Q: The binder covers a mostly helical surface of the target, an Hpt domain-containing protein from Ramlibacter.

The target sequence is: MTQLPPVVPGLDIERGLRQCGGRTPLYQALLRLYLQHSGGFGAELRGALARGDRAAAARMAHTLKGSSAQVGATRIEQLAAELESALRGQARVDDTLAQLAQLEPALSALLAALAPHLAPD

The starting design, a minibinder of 64 residues, is: SELSEEEREEKILARLIAKKEENRIFIEMALKSNDKEAEEALEALKEFFKELEEEFEEFLKERQ

In silico complex, binder last:
Amino acid sequence: MTQLPPVVPGLDIERGLRQCGGRTPLYQALLRLYLQHSGGFGAELRGALARGDRAAAARMAHTLKGSSAQVGATRIEQLAAELESALRGQARVDDTLAQLAQLEPALSALLAALAPHLAPD
Amino acid sequence: SELSEEEREEKILARLIAKKEENRIFIEMALKSNDKEAEEALEALKEFFKELEEEFEEFLKERQ
């Protein structure tokens, strides 16, 4: 009984659907997986940074960047790309934590906007 | 600017490869999670790739 609405704040549905070949069931399935797996990003990234594992943090940012690009979450894609770049470079941990602090509210808002429309069939 | 048969084949194959690469991250997420959402995503991707492969097969039939 799940229907994708015409507008979801923070989500470029036209782009995401086009990348899925116009196949709405595919797009919705990818969005459900995105919703299921992206909510823990902030806690996981902080954990990786706390143990000094920048490579793991960079891989987490890369995953968020790629999945966000595919579904049309263009702001999250941009923030994740900037965070990945900083983590693979020489940015200070404090700077990467500041970037995460910008990303988390945007991601939380997107996931909260998505959740009511993606109940399981 | 009509494309040659070889140029068309290259474009169709490149599109198939590109779509598989674009969805690599979701495939990896699905394999890691192993939940209902993962099963649905993998089924939907499998159907999508089958359709793309059928498009390539139809192109090859046109050459005969």
């Amino acid at each position: 009984m799940t229907q994708l609405p015409p507008v979801v704040p923070g989500l470029d549905i036209e782009r995401g659907l086009r990348q899925c070949g116009g196949r709405t069931p595919l797009y919705q399935a990818l969005l459900r997986l995105y919703l299921q797996h992206s909510g823990g990003f902030g806690a996981e990234l902080r954990g990786a940074l706390a143990r000094g594992d920048r490579a793991a943090a960079a891989r987490m940012a890369h995953t968020l960047k790629g999945s966000s690009a595919q579904v049309g979450a263009t702001r999250i894609e941009q923030l994740a790309a900037e965070l990945e770049s900083a983590l693979r470079g020489q940015a200070r941990v404090d700077d990467t934590l500041a970037q995460l602090a910008q990303l988390e509210p945007a991601l939380s808002a997107l996931l909260a906007a998505l959740a009511p429309h993606l109940a399981p069939d | 600017s009509e494309l040659s048969e070889e140029e068309r084949e290259e474009k169709i194959l490149a599109r198939l490869i590109a779509k598989k690469e674009e969805n690599r991250i979701f495939i990896e997420m699905a394999l890691k999670s192993n939940d209902k959402e993962a099963e649905e995503a993998l089924e939907a991707l499998k159907e999508f790739f089958k359709e793309l492969e059928e498009e390539f097969e139809e192109f090859l039939k046109e050459r005969q």

What does that surface offer?

A: It has a hydrophobic patch formed by target L26, L30, L33, Y34 and V71, bordered by polar residues including Q19, R23, R32, H37 and Q70. The binder lays two helices across it. All the structures and binding effects here are computed, and none has been tested by experiment. Each trial is compared with the parent sequence, meaning the best design so far.

Q: What happens to binding of the target when the binder carries N23->A + A30->I + E37->Q?

A: Binding probably deteriorates sharply. In the parent sequence, binder N23 hydrogen-bonds to target Q70, A30 grazes target L33, and E37 rests against target R32 and Q36. The variant has no reliable modelled placement. A lost hydrogen bond or crowding by isoleucine could contribute, but no single swap can be blamed.

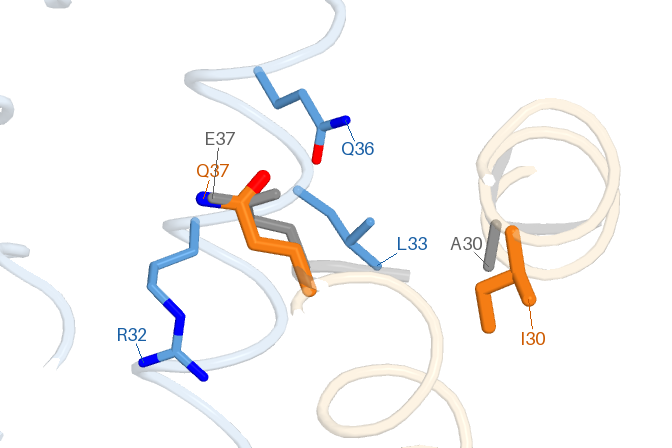
E37->Q and A30->I beside target R32, L33 and Q36, with old side chains in gray, new ones in orange and target residues in blue. These views use one predicted model apiece and draw its polar contacts as dashes; only those that persist from model to model count as bonds in the text.

Q: Would E51->Y tighten or loosen the grip on the target?

A: Neither, the predictions suggest. Binder E51, on the second helix, forms a salt bridge with target R23, and tyrosine lies against that same arginine. Ring packing may make up for the lost charge pairing. The parent sequence keeps E51.

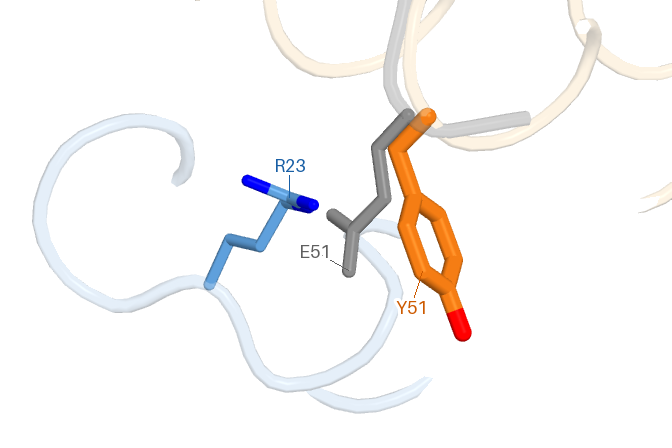
E51->Y beside target R23.

Q: Does L45->V render the binder less effective at binding the target?

A: Yes, it is predicted to be less effective. Binder L45 reaches from the second helix to target L26 and L30 in the hydrophobic patch. Valine is a carbon shorter and may fall short of them, though the variant's position is too uncertain to confirm that.

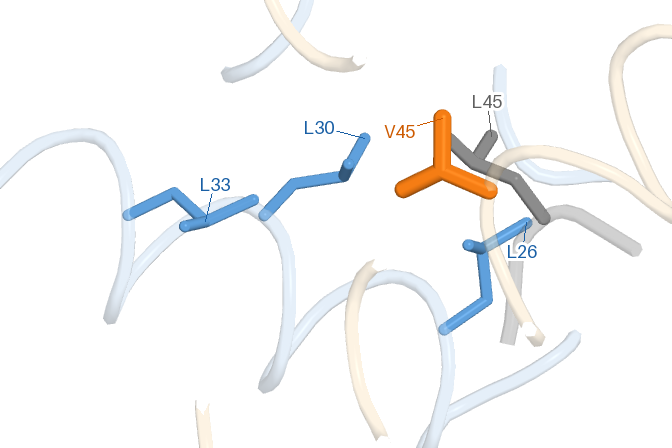
L45->V with target L26, L30 and L33.

Q: Would the binder bind better or worse after F26->Y + A38->G + L45->E?

A: Far worse, by prediction. Binder F26, on the first helix, nestles among target L30, L33, Y34, S67, Q70 and V71. Binder A38 only brushes target L33, while L45 covers target L26 and L30. No dependable complex emerges for the variant. Burying a hydroxyl and a charge among hydrophobic groups is plausibly costly, and glycine can loosen a helix, but these effects cannot be separated.

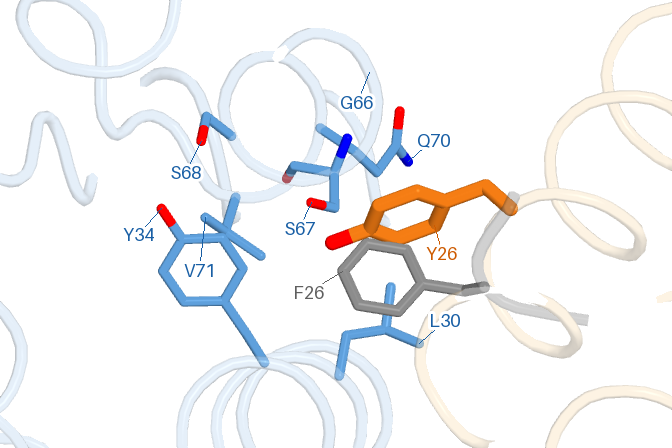
F26->Y, overlaid on the parent sequence's pose, amid target residues including L30, Y34, S67, Q70 and V71.

Q: Would the I25->V + F26->L + E51->D variant hurt the binder's grip on the target?

A: No, binding is expected to hold steady. Binder V25 keeps isoleucine's contacts with target T63 and G66 and adds S67. Leucine at binder position 26 still meets target L30, L33, S67 and Q70 but loses Y34 and V71. Binder D51 preserves the salt bridge to target R23, and binder D35 gains a hydrogen bond to target H37. Gains may offset losses, and the swaps are not carried forward.

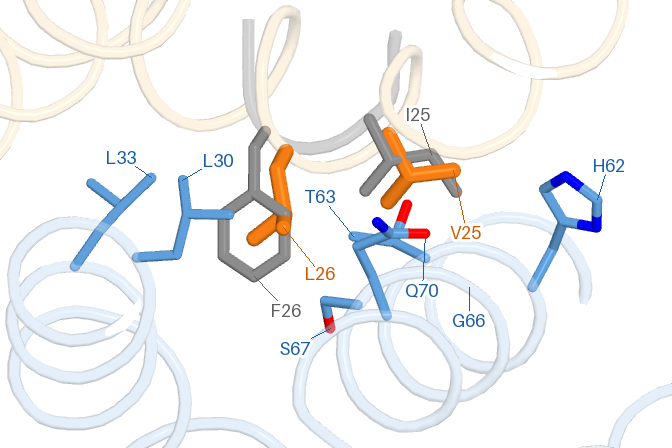
F26->L and I25->V with target residues including L30, L33, T63, G66, S67 and Q70.

Q: What happens to binding with I25->L alone?

A: It probably deteriorates. Binder I25 lies against target T63 and G66, where glycine's lack of a side chain allows a close approach. Leucine is the same size but branches farther out, which may fit less well. Its own contacts cannot be assigned with confidence.

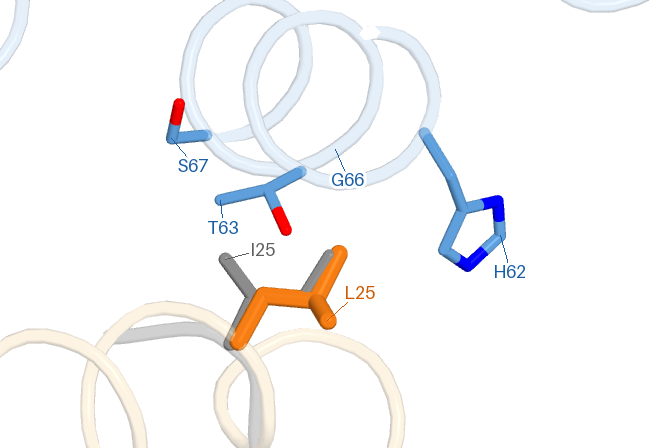
I25->L beside target H62, T63, G66 and S67.

Q: Would A41->M tighten or loosen the grip?

A: Loosen it, according to the predictions. Binder A41, on the second helix, sets its methyl group against target A29 and L33. The variant finds no convincing placement, perhaps because that space is too tight for methionine.

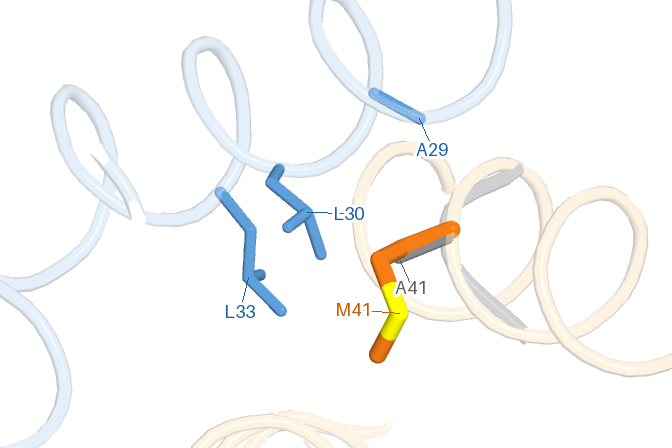
A41->M with target A29, L30 and L33.

Q: Does M29->N render the binder less effective?

A: Yes, predicted binding is much weaker. Binder M29, on the first helix, lies along target L33 and H37. The modelling leaves the variant's contacts unresolved, but a short, polar asparagine would presumably cover that leucine poorly.

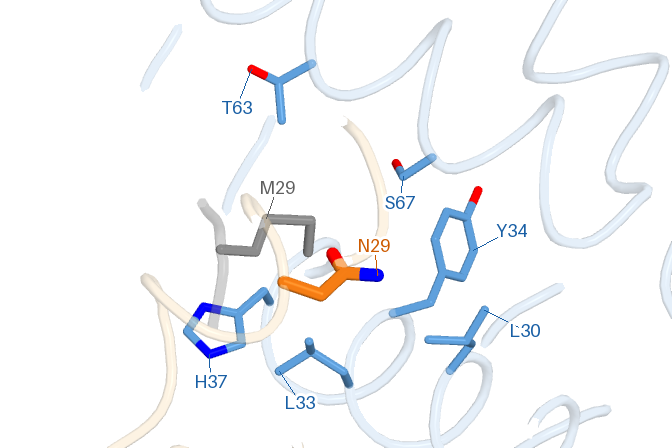
M29->N, overlaid on the parent sequence's pose, near target residues including L33, Y34 and H37.

Q: Would the binder bind better or worse after A41->R?

A: Much worse in the predictions. A long, charged side chain replaces the alanine facing target A29 and L33, and no trustworthy arrangement results. Since methionine also does poorly, bulk is the likely shared problem. Repulsion from nearby target R32 may add to it.

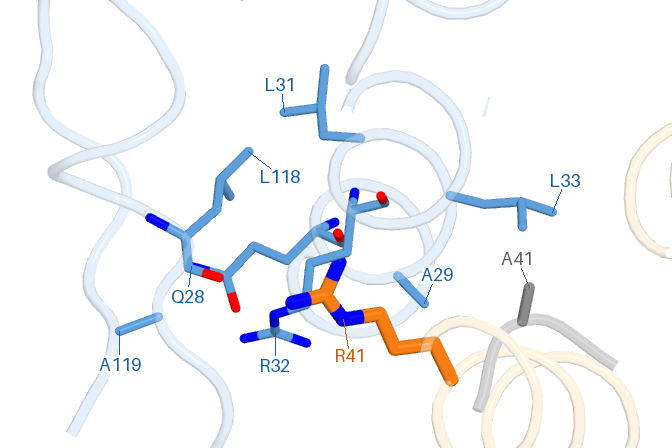
A41->R, overlaid on the parent sequence's pose, near target residues including A29, R32 and L33.

Q: Would the L45->I variant hurt the grip?

A: Yes, it is expected to weaken binding. Whether isoleucine retains leucine's contacts with target L26 and L30 is unclear. It matches leucine in size but, like valine, branches next to the backbone, so shape or a lower helix preference explains both results better than size alone.

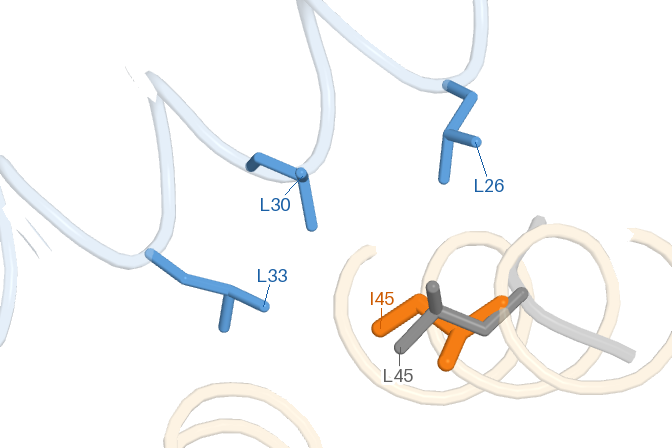
L45->I with target L26, L30 and L33.

Q: What happens to binding when the binder carries E40->M?

A: Predicted binding deteriorates. Binder E40, on the second helix, forms a salt bridge with target R32, whereas methionine makes no lasting contact. The swap seems to give up a charge pair for nothing in return.

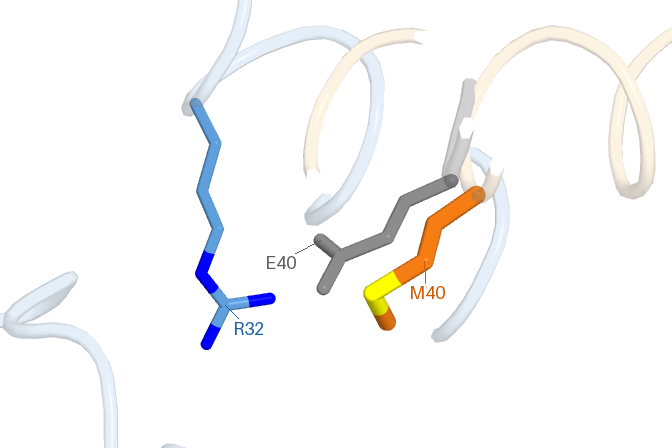
E40->M near target R32.

Q: Would F48->Y tighten or loosen the grip?

A: Tighten it, according to the predictions. Binder F48, on the second helix, rests on target C20, G21, R23 and L26. Tyrosine's defining contact is instead a hydrogen bond to the backbone of target Q19. Elsewhere, binder E21 gains contact with target H62, binder K19 loses its own bond to the target Q19 backbone, and binder A41 leaves target L33. The added hydroxyl plausibly suits this spot, where a target helix gives way to a loop and exposes backbone groups. Y48 joins the parent sequence.

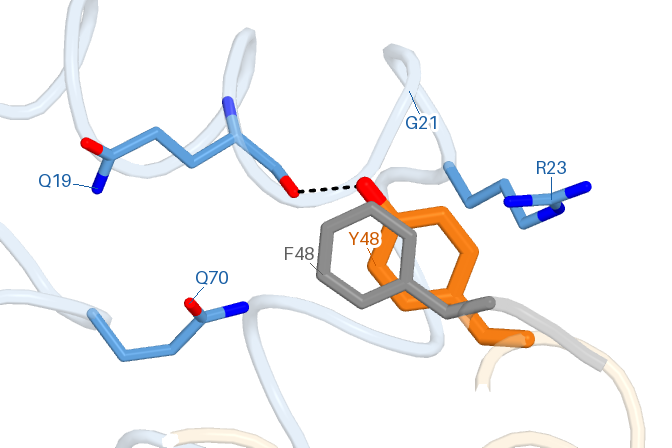
F48->Y, with the earlier binder overlaid on the new pose, beside target Q19, G21, R23 and Q70.

Q: Does E5->P + E37->L + L42->A render the binder less effective?

A: Yes, less effective as modelled. Binder positions 5 and 42 have no persistent target contact before or after. Binder L37 touches target A29 and R32 but loses glutamate's salt bridge to R32. Binder K19 regains its bond to the target Q19 backbone and Y48 settles against target C20 and G21, apparently without compensating. The lost charge or changes within the binder's helices could be responsible.

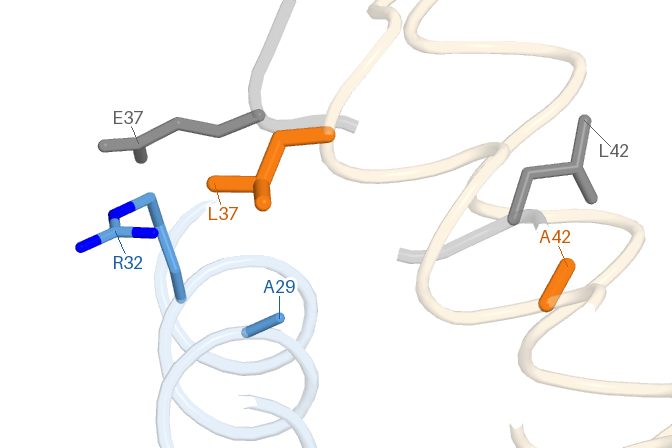
E37->L and L42->A with target A29 and R32.

Q: With Y48 in place, would the binder bind better or worse after L45->V?

A: Far worse, by prediction. Binder L45 still sits on target L26 and L30, and the valine variant again cannot be placed reliably. The preference for leucine's shape appears to persist with tyrosine a helical turn away.

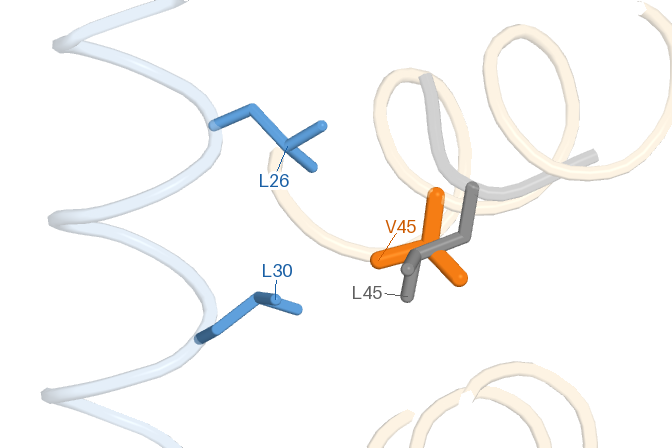
L45->V beside target L26 and L30.

Q: Would the K19->R + E22->N + N23->M variant hurt the grip?

A: No, it is predicted to improve it. On the first helix, binder K19 and N23 have no stable target contact at this stage. Their replacements reach across, with R19 skimming target Q19 and Q70, and M23 lying against target L30 and Q70. Binder N22 keeps glutamate's contacts with target G66 and Q70 and adds a hydrogen bond to the G66 backbone.

Binder Y48 also gains packing with target C20 and G21 and a bond to the G21 backbone, while binder E21 loses touch with target H62. Backbone bonding and extra hydrophobic cover may both help, but the credit belongs to the set. All three swaps enter the parent sequence.

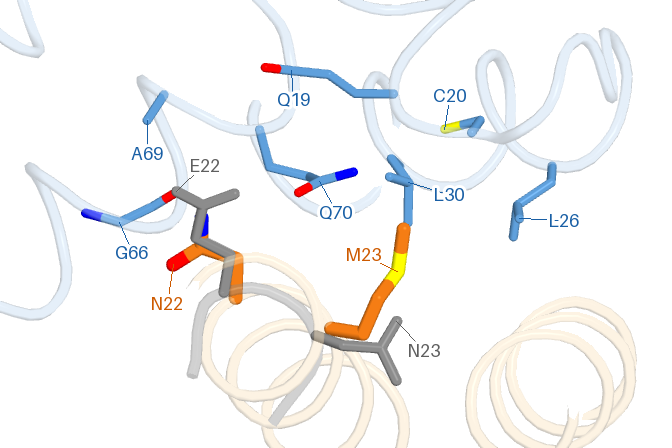
E22->N and N23->M with target residues including L30, G66 and Q70.

Q: What happens to binding when the binder carries R15->E?

A: It probably stays level. Neither side chain at this first-helix position engages the target consistently, which may be why reversing the charge matters little. The parent sequence keeps R15.

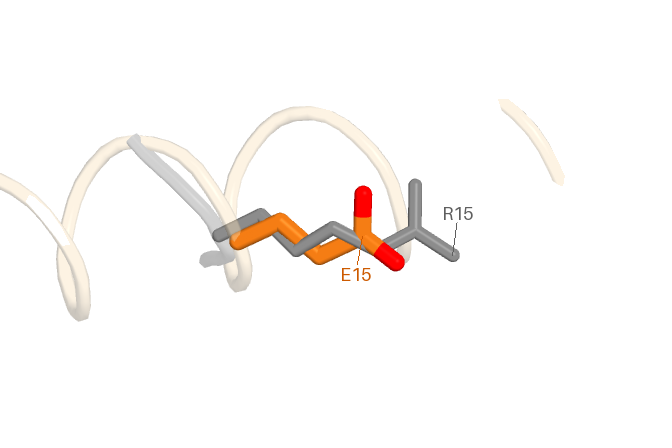
R15->E, with no target residue near enough to show.

Q: Would I12->R tighten or loosen the grip?

A: It is predicted to tighten it. Neither isoleucine nor arginine at this first-helix position makes a sustained target contact. Binder R19 now rests more fully against target Q19, but the contacts do not clearly explain the gain. R12 is carried forward.

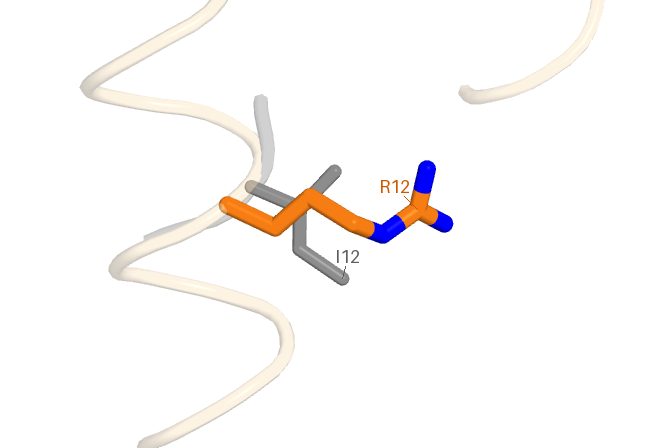
I12->R, with no target residue near enough to show.

Q: Does E37->L on its own render the binder less effective?

A: Yes, computed binding is weaker. Both side chains lie against target R32, but only glutamate forms a salt bridge with it. That suggests the charge is useful here, and the parent sequence keeps E37.

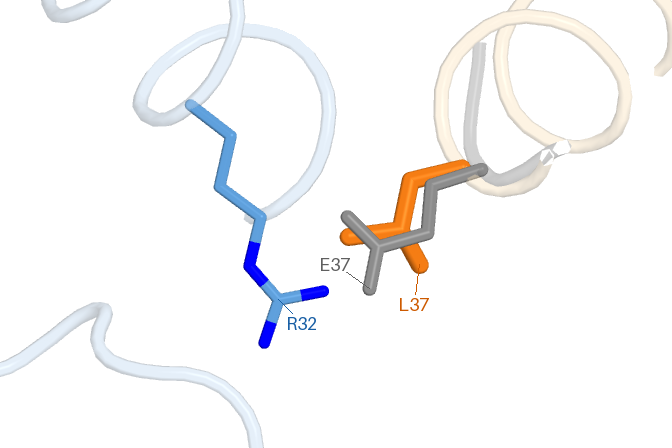
E37->L beside target R32.

Q: Would the binder bind better or worse after A38->G?

A: Neither, predicted binding is similar. Binder position 38 has no regular target contact either way, yet neighboring E37 loses its packing and salt bridge with target R32. That bridge therefore may not fully explain the E37->L result. The swap is not kept.

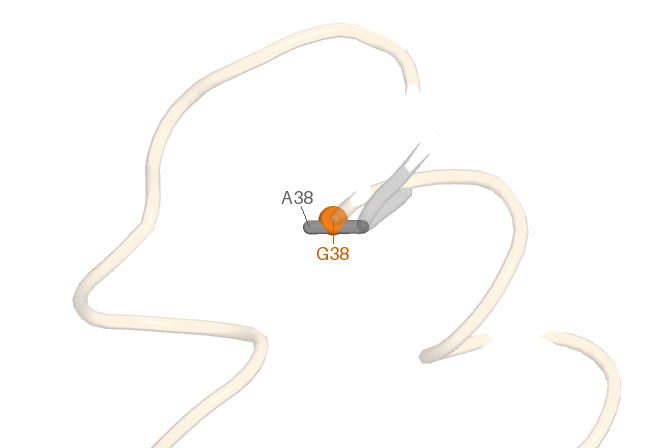
A38->G, with no target residue near enough to show.

Q: Which design comes out best overall?

A: The one carrying I12->R + K19->R + E22->N + N23->M + F48->Y. It is predicted to bind far better than the starting design, and its interface is modelled with confidence.

Its sequence is: SELSEEEREEKRLARLIARKENMRIFIEMALKSNDKEAEEALEALKEYFKELEEEFEEFLKERQ

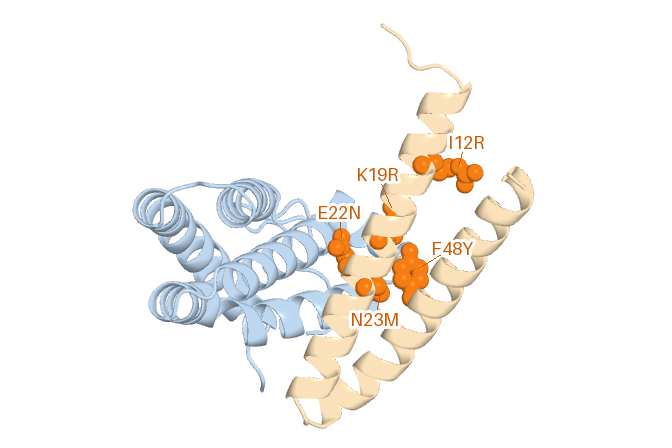
The whole final complex, with the target in pale blue, the binder in pale orange and side chains that differ from the start as orange spheres.

Q: So what does this target want from a binder?

A: The predictions favor a closely fitted hydrophobic center. Binder F26 sits among target L30, L33, Y34 and V71, M29 lies along target L33 and H37, L45 covers target L26 and L30, and I25 meets target T63 and G66. Leucine at binder position 26 is tolerated, though seen only alongside other swaps.

Around that center, they favor side chains that bond to the target's backbone: tyrosine at binder position 48 for target Q19 and G21, and asparagine at 22 for target G66, the latter supported only together with binder R19 and M23. Acidic residues at binder positions 37 and, at least in the starting design, 40 suit target R32. Binder position 51 accepts an acid or tyrosine against target R23, and arginine is favored at binder position 12 for unclear reasons.

The predictions argue against bulk at binder position 41, a short polar residue at 29, and hydrophobic replacements for the acids facing target R32. They also disfavor leucine at binder position 25 and valine or isoleucine at 45, where the shape of a hydrophobic side chain appears to matter even in a conservative swap.